# Designing a nanobody against UPF0102 protein HRUBRA_02194

The target is the bacterial UPF0102 protein HRUBRA_02194: MPNGDDYEAATARWLAARGSRILTRNYRCRAGELDIVALAGGQLRFVEVRARSNPRFASAAASVDARKQDRLRRTAAHFLACRWRGAMPPCRFDVVVWEPDAQSGKLRPRLIENAF

The starting nanobody, numbered sequentially rather than by an antibody scheme: DVQLVESGGGLVQPGGSLRLSCAASGRTASIDIYGWFRQAPGKEREFVVAIPVDVDTDDAVSLEGRFTISRDNAKNTVYLQINSLRPEDTAVYYCASMSIRRLKYLFQSSGWDYWGQGTLVTVSS

Folding the sequences together gives this model.
């Protein structure tokens, strides 16, 4: 199974191919880490990257528990306070899950918008 | 609940500087983000700057180059340093706090849970 860095890079490329502008990756502060920060369609998107090899648990793998959600929110707040300049666009938290494709069996990304 | 008390407002000359303070008391452990808003005469309350409690006290945040927010966790106090003051900065300045769950409403006054009474800053013309 590829490591998390491989899927993060693949996700960034996949999002860019779909029209997102990648602002930063692996943004880190004391509260936590944001995998990808992207801007698309006038929306600021904080993207968490997940991977599962077992399709039976794909929906559970997409879930981000409440403690992780709060860490992601705190890290996003830090990004907004420290890195963002200008008028605030709408923001949201998305998840990209890499899970086996039913037809090919290869891990493919699926975007879950506004996951939390 | 949470009480916020601003201080440090007053009359200043153009080009001068002013430091506002906001002392928090009560259930301060529930505060995730402090912010400053201002309301000029005849205008709506507008967002100035915010700082999450996770940002260190040594990490001053400047959003417009003239406005810098900082925080002292030990004193539950947040500061707003305003430099190069202009007459258009004349306003009542409000301290506010919010929980992290409301983050998407950061720039909207309606998203903030607790407010101080405000402190008036007047920049002479």

Every structure and binding outcome here is a computed prediction, with no experimental measurement behind it.

## CDR3 and CDR2 along the target helix

Problem: What does L103D, in the nanobody's CDR3, do to predicted binding?

Solution: Computed binding goes down sharply. L103 nestles against target R73, A76, A77 and F93, whereas the aspartate variant cannot be placed reliably. Burying a charge in this largely nonpolar patch is probably too costly. The starting design remains the incumbent.

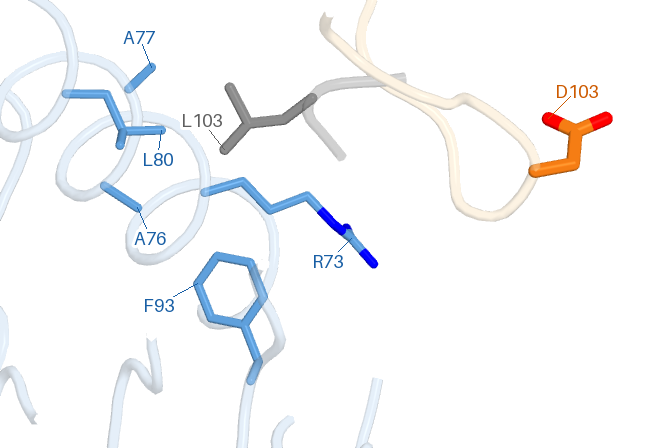
L103D laid onto the earlier pose near target R73, A76, A77 and F93, with the old side chain gray, the new one orange and target residues blue. Only one of the repeated predictions is pictured each time, with dashes for its possible hydrogen bonds; the text follows the consensus of the predictions, so the two can differ.

Problem: How does D56S/S99T, spanning CDR2 and CDR3, fare?

Solution: The pair comes out ahead in the prediction and becomes the incumbent. Binder residue 56 only grazes target R30 before and after, and residue 99 has no lasting contact in either form. The contacts do not explain the gain, and neither mutation can be credited alone.

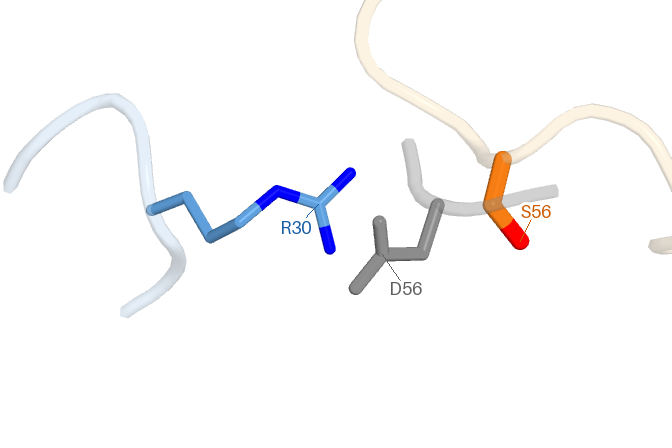
D56S beside target R30.

Problem: What follows from P52A in CDR2?

Solution: Predicted binding is weaker, so proline stays. P52 rests on target A77 and A81, while alanine meets L80 and A81 in a shifted pose. New contacts form, including binder I33 with target M88, but binder I100, R101 and L103 lose their packing against target R74, D70 and R73, respectively. Proline's rigid ring may help keep the loops in register.

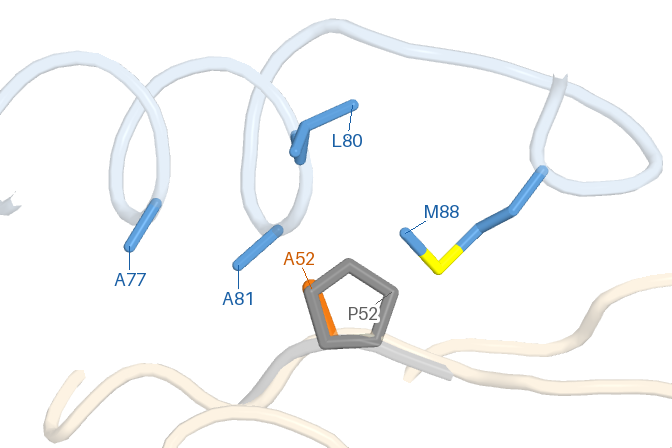
P52A near target A77, L80, A81 and M88, with the old binder laid onto the new pose.

Problem: Does S110R, which adds a positive charge to CDR3, matter?

Solution: It is predicted to be neutral and is not kept. Neither serine nor arginine engages the target consistently, which probably explains the indifference.

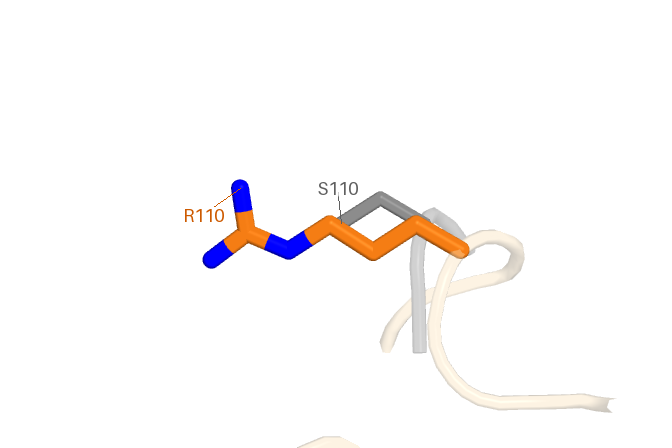
S110R, with no target residue close enough to draw.

## CDR3 and the surface around target R73

Problem: What happens with L103E?

Solution: The variant falls far behind in the prediction and is dropped. Leucine's fit against target R73, A76, A77 and F93 gives way to an uncertain pose. Glutamate reaches farther than aspartate, but any attraction to target R73 apparently cannot repay the lost nonpolar packing.

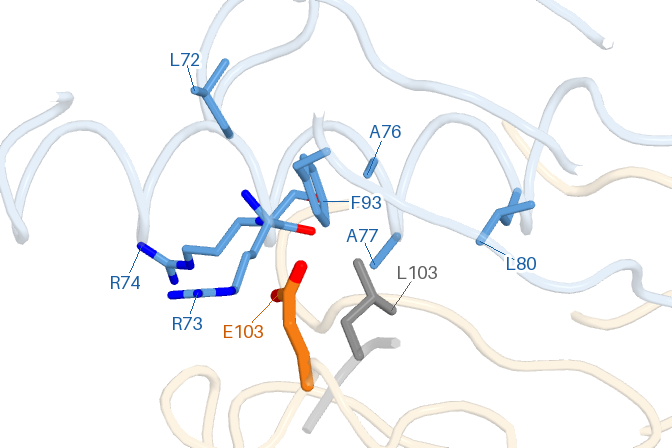
L103E among target R73, A76, A77, L80 and F93.

Problem: How about L103Q, with an uncharged side chain?

Solution: This is predicted to be strongly deleterious, and the incumbent stands. No dependable binding arrangement replaces leucine's contacts with the target helix and F93. Since glutamine is polar but neutral, the trouble at this position seems to go beyond charge.

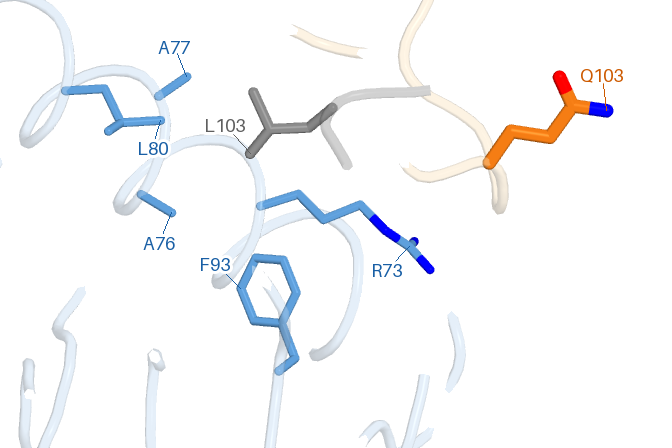
L103Q laid onto the earlier pose, with target R73, A76, A77, L80 and F93.

Problem: Which way does I100E, also in CDR3, move the prediction?

Solution: Computed binding drops steeply, so isoleucine is retained. I100 lies against target R73 and R74, and the glutamate variant finds no convincing pose. Arginines look like natural partners for an acid, but their hydrocarbon stems can also serve as a packing surface, and may do so here.

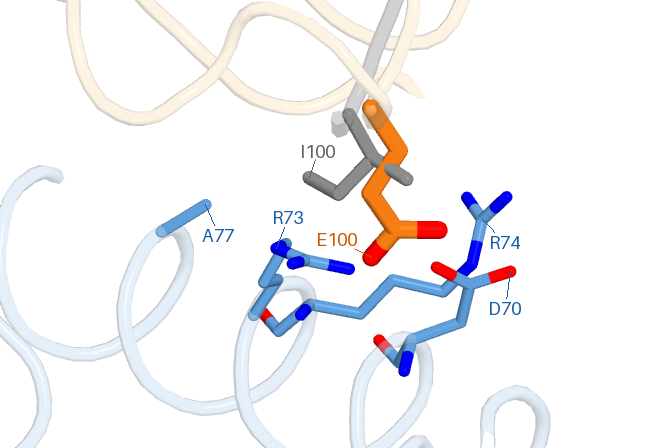
I100E laid onto the earlier pose, with target D70, R73, R74 and A77.

Problem: What comes of V55D/L103P, which alters both CDR2 and CDR3?

Solution: Predicted binding is much weaker, and both mutations are discarded. In the incumbent, V55 touches target H78 and L103 covers the patch by target F93, but the variant has no trustworthy placement. Proline could distort CDR3 and aspartate could spoil a nonpolar contact, though their effects cannot be separated.

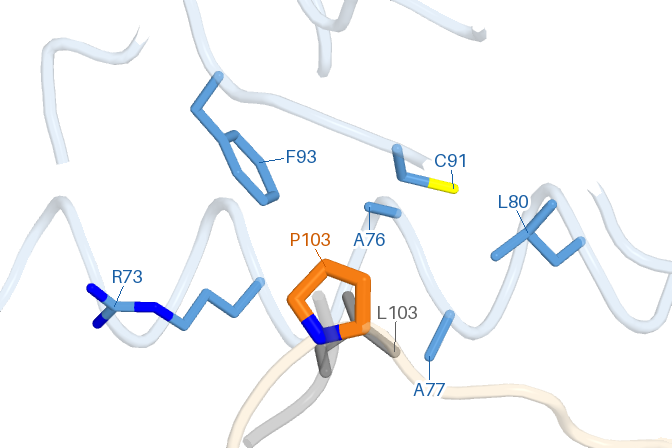
L103P near target R73, A76, A77, L80 and F93.

Problem: How does the CDR3 pair I100T/R101K compare with the incumbent?

Solution: It comes out far behind in the prediction and is set aside. T100 still lies against target R73 and R74 and adds a hydrogen bond to D70, while binder D59 picks up target H78. However, K101 lacks arginine's packing and salt bridge with target D70, yet stays near the positive R73. It may keep the repulsion without the compensating attraction.

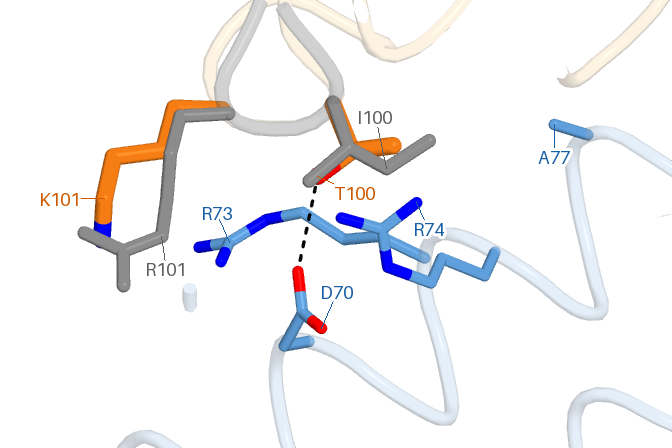
I100T/R101K with target D70, R73, R74 and A77.

Problem: What does I100T do alone?

Solution: Computed binding goes down, though less than with the pair, and the incumbent holds. Threonine keeps the contacts with target R73 and R74, but neighboring binder R101 loses its packing and salt bridge with target D70. Isoleucine may therefore help position that arginine. The milder loss also suggests that R101K added harm in the previous trial.

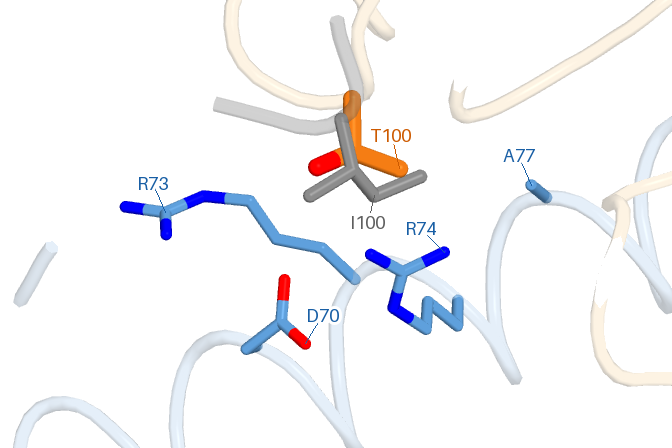
I100T with target D70, R73, R74 and A77.

## The target surface from A77 to P90

Problem: What is the effect of V55L in CDR2?

Solution: Predicted binding is stronger, and V55L joins D56S/S99T in the incumbent. Valine contacts target H78, while leucine reaches both H78 and C82. The longer side chain plausibly covers more nonpolar surface without crowding it.

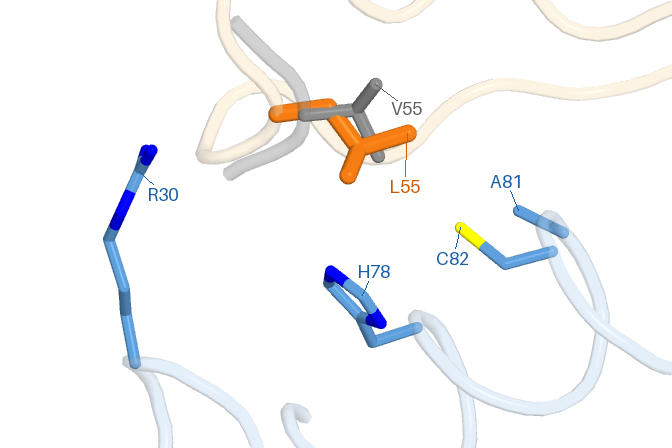
V55L near target R30, H78, A81 and C82.

Problem: How does the interface respond to L106F in CDR3?

Solution: Computed binding goes up, making this the new incumbent. Leucine touches target L80, whereas phenylalanine spans L80 and A81. Next door, binder F107 gains contacts with target W84 and P89. The broad ring may both cover more of the helix and settle its neighbor into place.

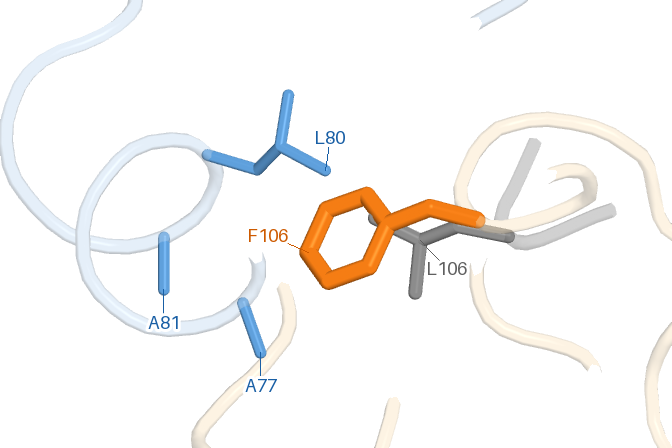
L106F beside target A77, L80 and A81.

Problem: What does I33F do in CDR1?

Solution: It is predicted to be highly deleterious and is not adopted. Isoleucine only brushes target A77, while phenylalanine presses against it and the pose shifts. Binder L55 gains target R30 and binder F106 gains target A77, but binder P52 loses target A77 and A81, and framework F47 loses target M88. The ring seems to pry the nanobody out of position.

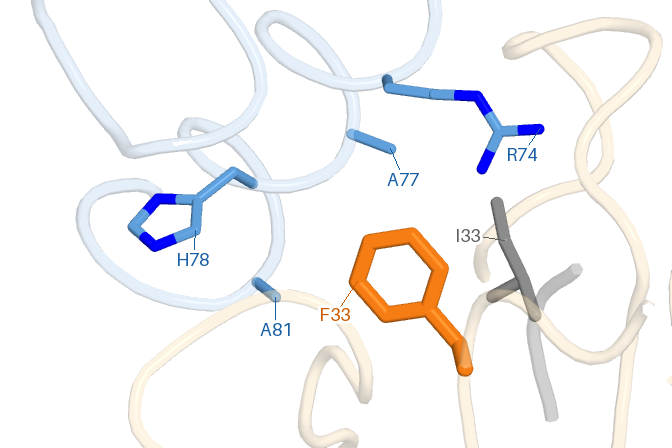
I33F near target R74, A77, H78 and A81.

Problem: Where does F106A/F107I leave the design?

Solution: Far behind in the prediction, so both phenylalanines stay. Binder residue 106 trades target L80 and A81 for M88. Residue 107 keeps target M88 and P89 and adds P90, but gives up L80 and W84. Binder L103 also loses target L80, and binder K104 loses target R92 and F93, although binder R101 gains packing against target R73. One or both rings probably brace the wider loop.

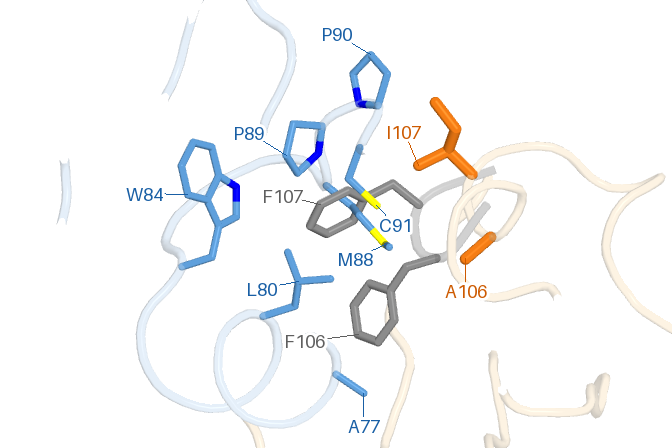
F106A/F107I with target L80, W84, M88, P89 and P90.

## CDR1 and CDR3 around target A77

Problem: What results from I33E/I100E?

Solution: Predicted binding is far weaker, leaving the incumbent unchanged. I33 skims target A77 and I100 leans on target R73 and R74, but with two glutamates no reliable complex emerges. I100E alone was already very damaging in an earlier design, so this says little about I33E.

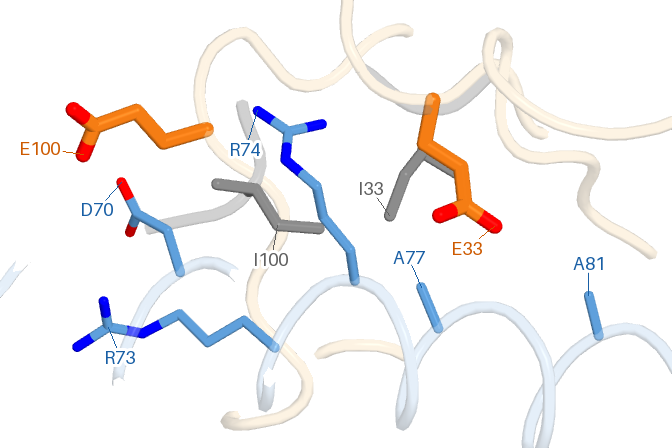
I33E/I100E laid onto the earlier pose, with target D70, R73, R74, A77 and A81.

Problem: How does L103E behave now that the incumbent carries V55L and L106F?

Solution: Computed binding again plunges, and leucine is kept. Here L103 contacts target L80 as well as R73, A76, A77 and F93, while glutamate leaves the pose unresolved. The added packing elsewhere apparently cannot make up for a charge at this spot.

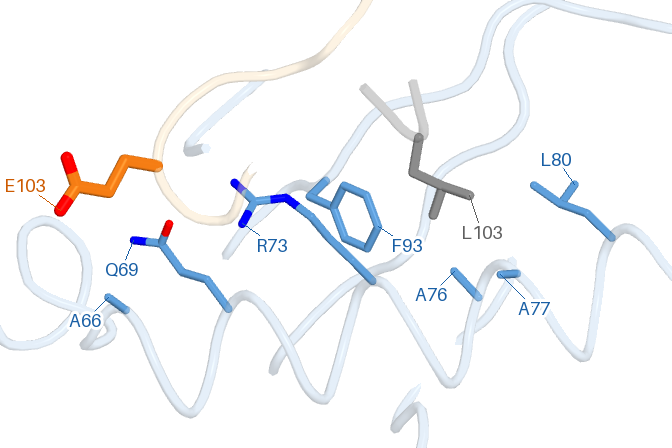
L103E laid onto the earlier pose, with target R73, A76, A77, L80 and F93.

## The whole interface

The best design carries V55L/D56S/S99T/L106F. Its predicted binding is much stronger than that of the starting nanobody, and its interface is modelled with confidence.

Its sequence is: DVQLVESGGGLVQPGGSLRLSCAASGRTASIDIYGWFRQAPGKEREFVVAIPVDLSTDDAVSLEGRFTISRDNAKNTVYLQINSLRPEDTAVYYCASMTIRRLKYFFQSSGWDYWGQGTLVTVSS

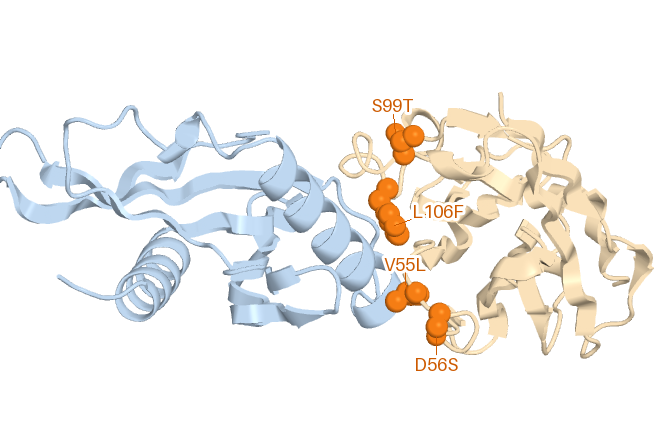
The final complex, with the target pale blue, the binder pale orange and the side chains of V55L/D56S/S99T/L106F as orange spheres.

The predictions favor a binder that lays nonpolar side chains along the target helix from R73 to C82 and onto the adjoining surface. CDR3 carries most of this, with leucine at 103 in the patch by target A76, A77, L80 and F93, isoleucine at 100 against target R73 and R74, and phenylalanines at 106 and 107 across target L80, A81, W84, M88 and P89. In CDR2, they favor proline at 52 and a leucine at 55 that reaches target C82.

Polar contacts border this core. Binder R101 forms a salt bridge with target D70 and appears worth keeping. Binder D32 pairs with target R74, and binder K104 lies along target C91 to F93 while hydrogen bonding to N114 and the F116 backbone, although no trial tests these two binder positions.

The predictions argue against acidic or polar side chains at binder positions 100 and 103, even with target arginines nearby. They also disfavor a bulky ring at 33 and removing the rings at 106 and 107 together. What they reward is modest nonpolar growth that extends an existing contact while leaving the pose intact.